The binder covers a face of beta strands, edged by a helix and loops, on the mRNA interferase RelE/StbE from Actinomycetes. It is a 93-residue minibinder that lays its second and third helices across this surface.

Target sequence: MYRIEFTERAAAQRDALPETSRKLLVQGMAKLAEAPFTPVSQAFGGEDMRVVSVAPGLTVRYLVHRAFLIPLSLASLDQSLIYE

Starting binder sequence: MNLKEYEKQFEKLEKEAEELEKEAENAENDPELRDKILDLASEASQYALQVPIDARKLFLKNKDEEEYEKLQDILDRFNKEASKLGKLLAKRQ

Co-folded model of the target and the binder:
Amino acid sequence: MYRIEFTERAAAQRDALPETSRKLLVQGMAKLAEAPFTPVSQAFGGEDMRVVSVAPGLTVRYLVHRAFLIPLSLASLDQSLIYE
Amino acid sequence: MNLKEYEKQFEKLEKEAEELEKEAENAENDPELRDKILDLASEASQYALQVPIDARKLFLKNKDEEEYEKLQDILDRFNKEASKLGKLLAKRQ
């Protein structure tokens, strides 16, 4: 089981999410920590640098390092639509 | 953000990453350096998430294929820098 450690940027993004999206993120990250190299995630640039949709419209880029799963940045469909 | 803004931000980030690589050669067991590497990798990852959004928006507006392709190149560069920073972190154990 990997321990989850958000970077400062990713933690701020998590805390800015609507409550329902934040709950889905937390649940999805907990599940991801059981199997961080799951086939539904994809490597970007290196095997330990991964991207996955943890819920519809909620994408996480993360690093797997030692016993840690480290979310680096998040993207939400709602936030993308707001910016447009 | 537009292409010129992304190019400027990538150049800034690339210089910061190079400085961290040099600092890592001279520092051992430095938790502050670990945090700096993670922060920069986090920033590169955020740009990589944002570039496709802006590239689509800009293409719908400008219909500029060359600009779109250059934005795909910038995406690759951010991904590469994030990966290099992750590898730098792994070396430090």

All structures and binding effects here are computed rather than measured.

The first variant combines S42T and R92M. In the binder's second helix, Ser42 hydrogen-bonds to target Thr7 and the backbone of Leu72, while Arg92, in its tail, grazes target Arg66. Grafting the pair onto the starting design greatly loosens its predicted grip. No reliable bound arrangement emerges. Threonine's extra methyl may crowd a close fit, but neither substitution is tested alone.

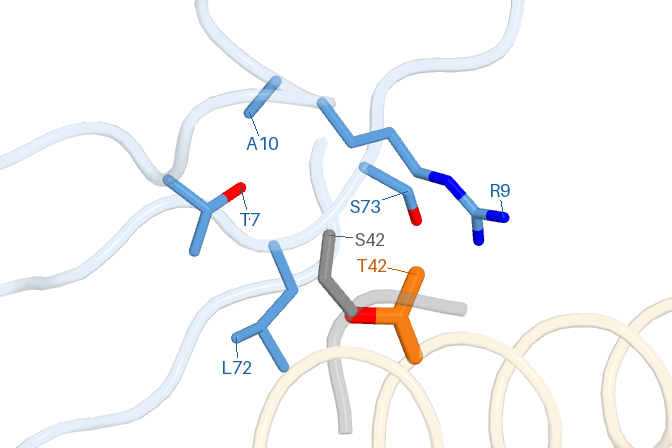
S42T beside target Thr7, Arg9 and Leu72, with the old side chain gray, the new one orange and target residues blue. Dashes in these pictures mark polar contacts in a single prediction; the text counts only contacts that most of the models share.

Next come N79D and R92F. Asn79, in the third helix, rests on target Phe44 and hydrogen-bonds to Arg61; Arg92 has only its glancing contact. Predicted engagement of the target intensifies, making this the best design so far. Asp79 keeps the Phe44 contact and forms a salt bridge with Arg61. The Phe92 backbone bonds to target His65 and Arg66, and binder Ala90 gains a backbone bond to Arg66 as Gln93 loses one. Either substitution could be responsible.

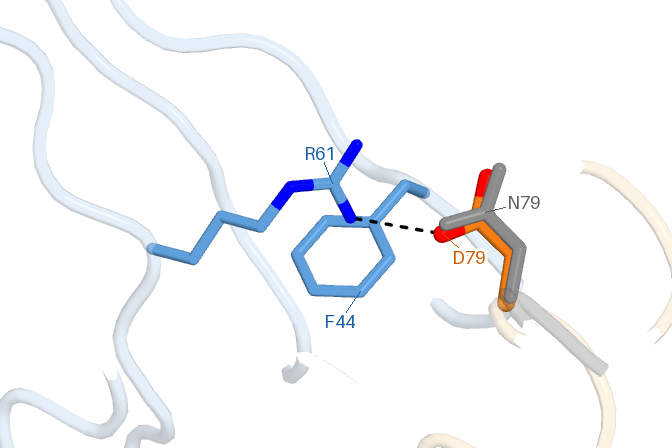
N79D beside target Phe44 and Arg61.

R34G replaces a second-helix arginine paired with target Glu5, and G86Y replaces a third-helix glycine that skims target Met49 and Leu63. The combination is predicted to be a far worse binder, with no convincing placement. Losing the salt bridge, destabilizing a helix with glycine or forcing a ring into a narrow gap could each contribute.

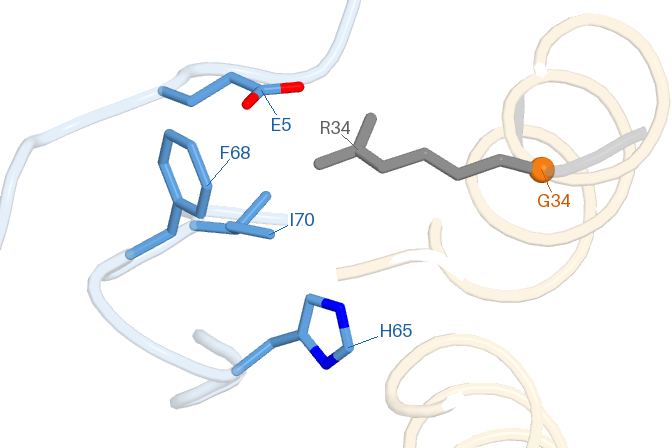
R34G overlaid on the earlier pose, near target Glu5, Phe68 and Ile70.

L38E and I53E alter the second helix, where Leu38 lies against target Thr7 and Ile70, and Ile53 against target Ser80 and Tyr83. Modelled binding is sharply diminished, and the complex is uncertain. A carboxylate is costly to shield from water, so it probably makes a poor replacement for hydrophobic packing at one or both sites.

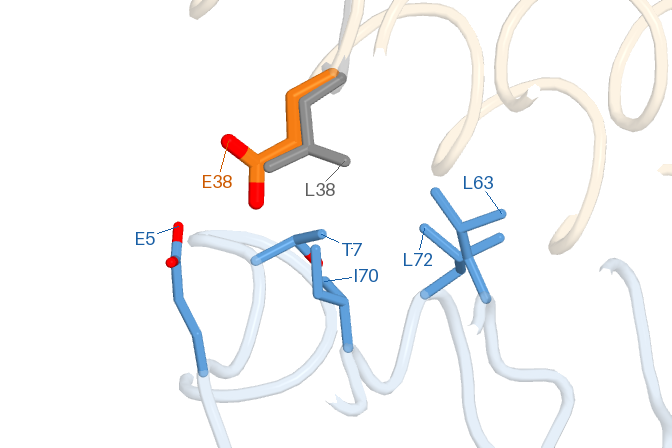
L38E overlaid on the earlier pose, near target Thr7 and Ile70.

R56I changes a second-helix arginine with no lasting target contact. The prediction is a setback. Isoleucine finds no partner either, and an unfavorable approach between binder Asp39 and target Glu8 actually disappears, so the contacts do not explain the loss.

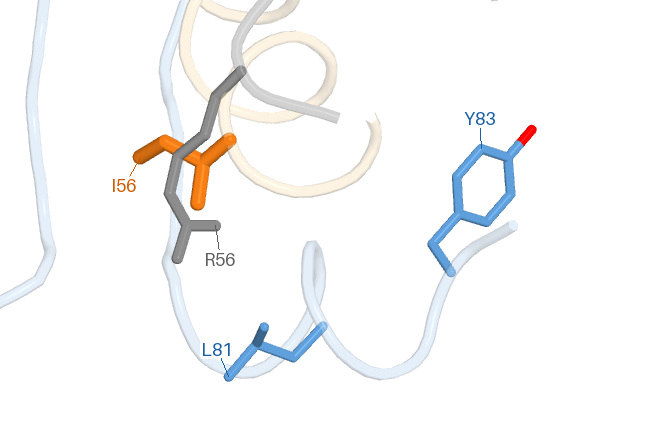
R56I with target Leu81 and Tyr83.

S45Q and S83I enlarge two serines. In the second helix, Ser45 sits against target Arg61 and Leu72 and bonds through its backbone to Ser73; in the third, Ser83 bonds to the backbone of target Gly45. Adding both substitutions greatly weakens the predicted grip and leaves no dependable pose. One or both sites may lack room for a larger side chain.

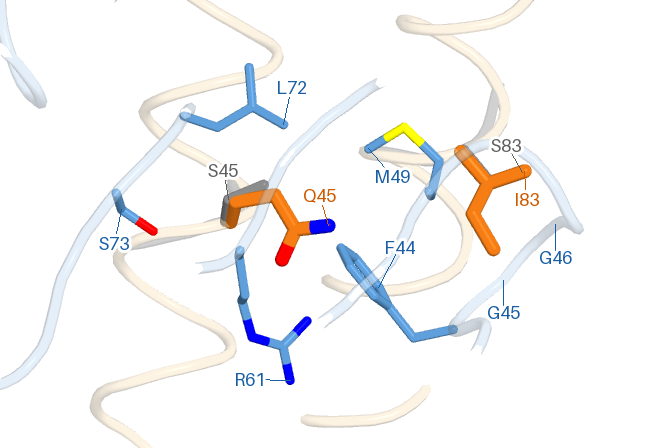
S45Q and S83I overlaid on the earlier pose, near target Gly45, Arg61 and Leu72.

S42F and I53Y place aromatic rings where Ser42 bonds to target Thr7, Arg9 and Leu72, and where Ile53 meets target Ser80 and Tyr83. Computed engagement wanes steeply, and the binder cannot be placed with confidence. Both variants that enlarge Ser42 fare badly, suggesting a tight polar site, although each carries a second substitution.

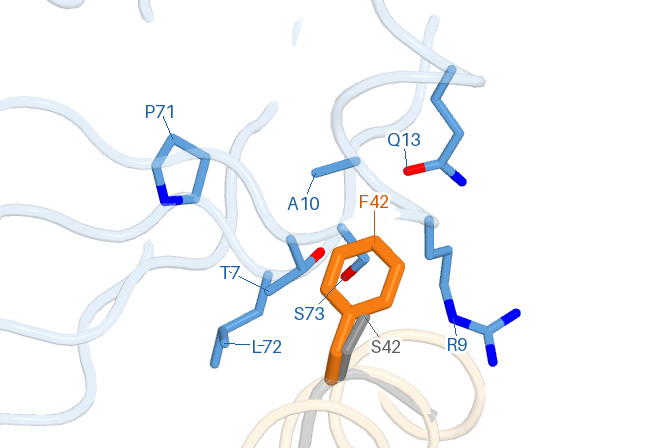
S42F overlaid on the earlier pose, near target Thr7, Arg9 and Leu72.

S83G removes the side chain that bonds to target Gly45. The result is expected to be a far better binder and is carried forward. Gly83 only brushes target Gly45 and Met49. Elsewhere, target Arg9 gains a salt bridge from binder Asp39, now clear of target Glu8, and a hydrogen bond from binder Gln46, while bonds to target Ser73 and Gln13 are lost. Removing bulk may let the helices settle better, which also fits the poor showing of the Ile83 variant.

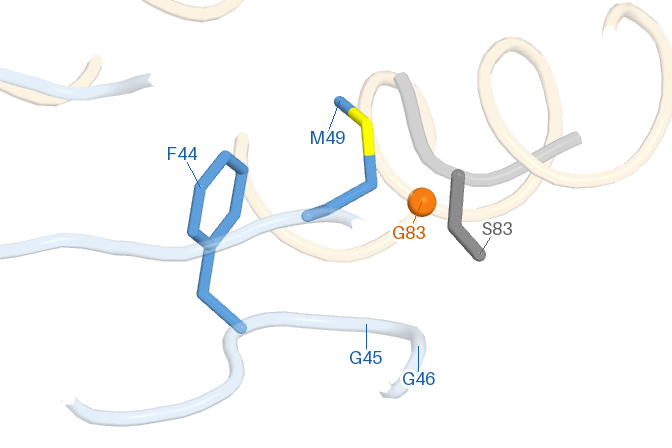
S83G beside target Gly45 and Met49.

A48M and D79Q change two neighbors of target Arg61: Ala48 touches it from the second helix, and Asp79 pairs with its charge. Predicted binding is greatly diminished, with no trustworthy pose. Added bulk or the lost charge could be the cause.

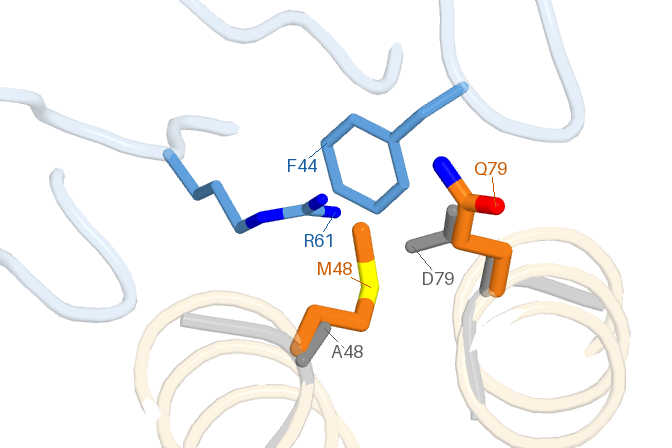
D79Q and A48M overlaid on the earlier pose, near target Phe44 and Arg61.

A90D changes a third-helix alanine whose backbone bonds to target Arg66. It is predicted to be a step back. That bond survives, but the new carboxylate lies near target Asp48, and the likely repulsion may shift the binder. Its Asp39, Ser42 and Gln46 lose interactions with target Arg9, although Gln46 regains target Gln13.

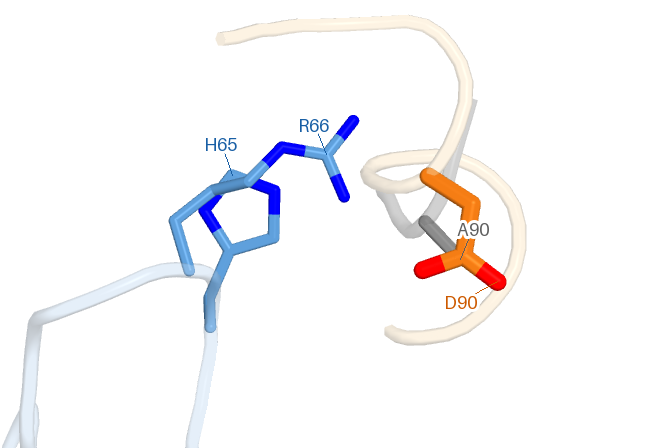
A90D beside target His65 and Arg66.

A48M now appears alone, replacing the methyl group that touches target Arg61. Grafting it onto the best design so far severely loosens the modelled grip. No clear pose remains, so this substitution could by itself account for the earlier pair's result. A long nonpolar chain may obstruct Arg61 while offering nothing to its charge.

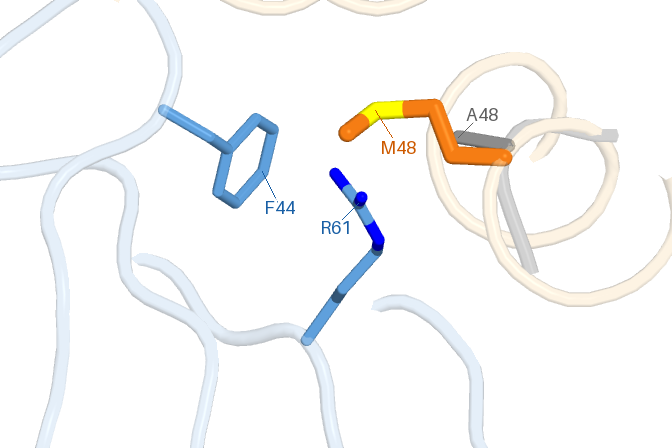
A48M overlaid on the earlier pose, near target Phe44 and Arg61.

D79Y replaces the aspartate that contacts target Phe44 and Arg61. Predicted engagement falls sharply, and the bound arrangement is unresolved. The tyrosine ring is probably too large for this site.

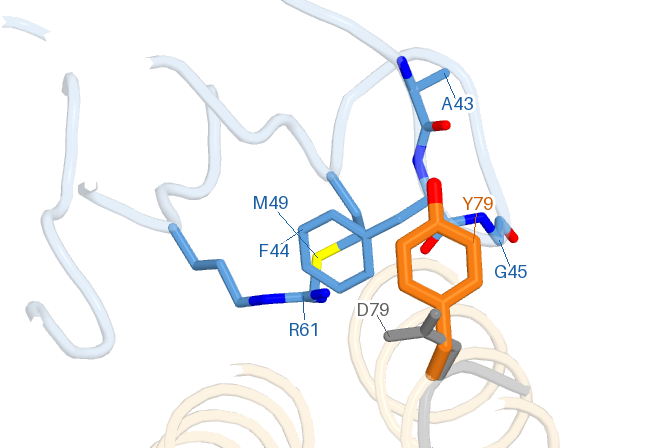
D79Y overlaid on the earlier pose, near target Phe44, Met49 and Arg61.

D35K and L49T both lie in the second helix. Asp35 has no regular partner, whereas Leu49 nestles among target Thr59, Arg61, Ser73, Leu74 and Ala75. This is computed to be a better binder, and both substitutions are kept. Lys35 forms a salt bridge with target Glu8, and Thr49 hydrogen-bonds to Arg61 and Ser73. Binder Arg34 renews its pairing with target Glu5, while target Arg9 trades its bonds to binder Asp39 and Gln46 for one to Ser42. Both new side chains seem to suit their polar neighbors, but their contributions cannot be separated.

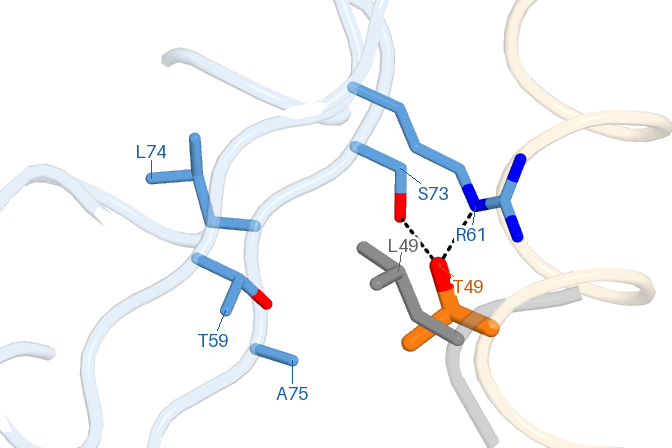
L49T beside target Arg61, Ser73 and Ala75.

F92Y and Q93L alter the tail, where the Phe92 backbone bonds to target His65 and Arg66, and Gln93 lightly touches those residues and Phe68. Predicted binding is roughly preserved, and neither substitution is kept. Tyr92 loses its hold as the Leu93 backbone picks up Arg66, which looks like an even exchange.

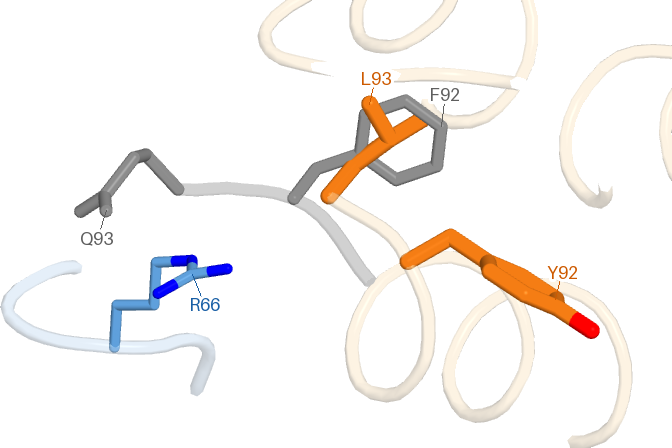
Q93L and F92Y near target Arg66, with the old binder overlaid on the new pose.

A48E replaces an alanine that now only grazes target Arg61. The prediction is a wash, so alanine stays. Glu48 leans on target Phe44 and forms a salt bridge with Arg61, but binder Asp79 loses its own, suggesting that the acids compete. Length alone may therefore not explain the methionine result, though the surrounding design has since changed.

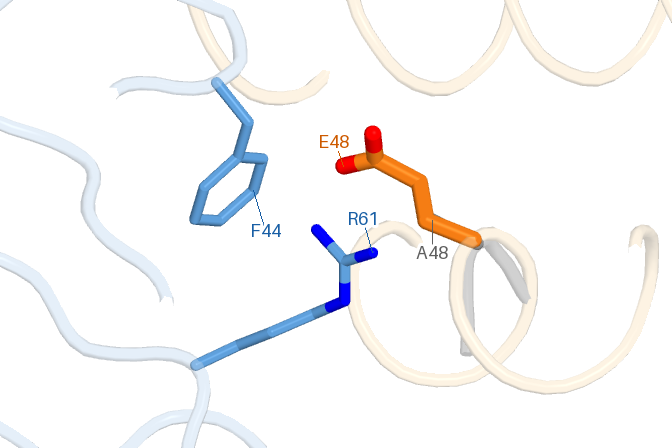
A48E beside target Phe44 and Arg61.

E11K, in the first helix, and L58I, in the second, change residues without persistent target contacts. Adding them leaves the predicted grip essentially unchanged, and they are set aside. Neither new side chain engages the target, which probably explains why.

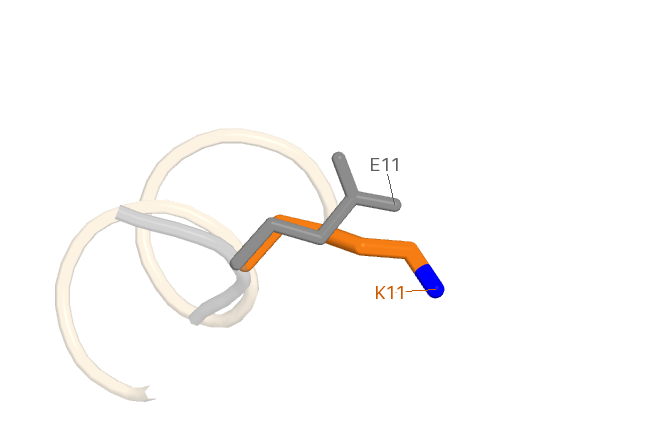
E11K, with no target residue near enough to draw.

D79N restores the starting asparagine where Asp79 rests on target Phe44 and pairs with Arg61. Modelled engagement strengthens, and the substitution is kept. Asn79 retains Phe44 and hydrogen-bonds to Arg61. Binder Ser45 recovers its backbone bond to target Ser73, which binder Gln46 now touches without bonding. Since aspartate was part of an earlier gain, either R92F drove that gain or the preference here depends on the surrounding substitutions.

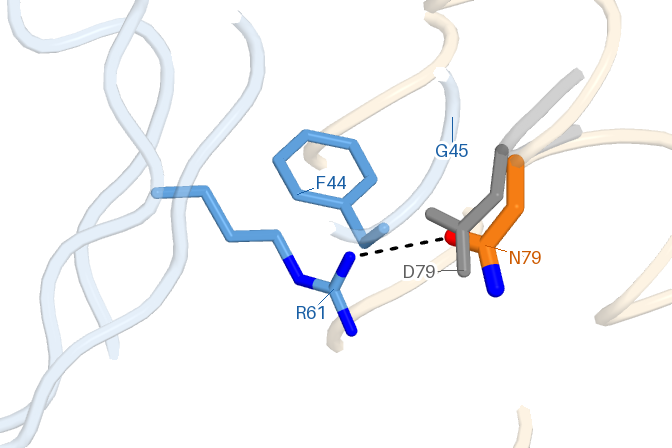
D79N beside target Phe44, Gly45 and Arg61.

This last variant is the best overall. It carries D35K, L49T, S83G and R92F, has a confidently modelled interface and is predicted to bind far better than the start.

Final binder sequence: MNLKEYEKQFEKLEKEAEELEKEAENAENDPELRKKILDLASEASQYATQVPIDARKLFLKNKDEEEYEKLQDILDRFNKEAGKLGKLLAKFQ

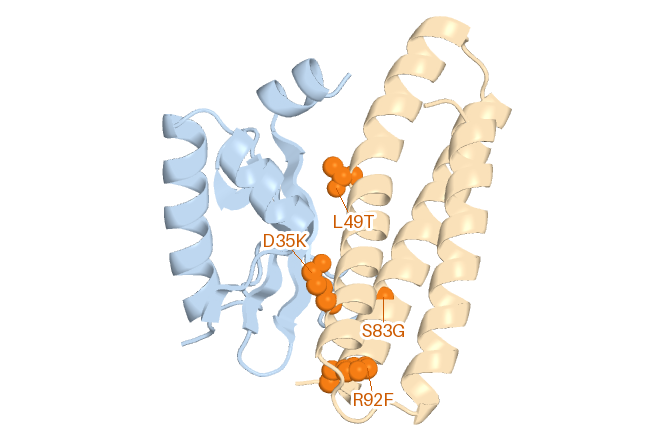
The final complex, with the target pale blue, the binder pale orange and side chains that differ from the start as orange spheres.

The predictions favor a second helix with positive charges at binder positions 34 and 35, facing target Glu5 and Glu8, and a hydrophobic residue at 38 against target Ile70. Small polar side chains at 42, 45 and 49 fit along target Thr7, Arg61, Leu72 and Ser73, while binder Gln46 reaches target Arg9 and Gln13. These preferences rest on modelled contacts and paired substitutions.

Single substitutions give firmer support for glycine at binder position 83, opposite target Gly45, and for a compact polar residue at 79, preferably asparagine in the final setting. Position 48 accepts alanine or glutamate, and the tail holds target His65 and Arg66 mainly through its backbone. The predictions argue against methionine at 48, tyrosine at 79, isoleucine at 56 and aspartate at 90, and more tentatively against extra bulk at 42, 45, 83 and 86 or acids at 38 and 53.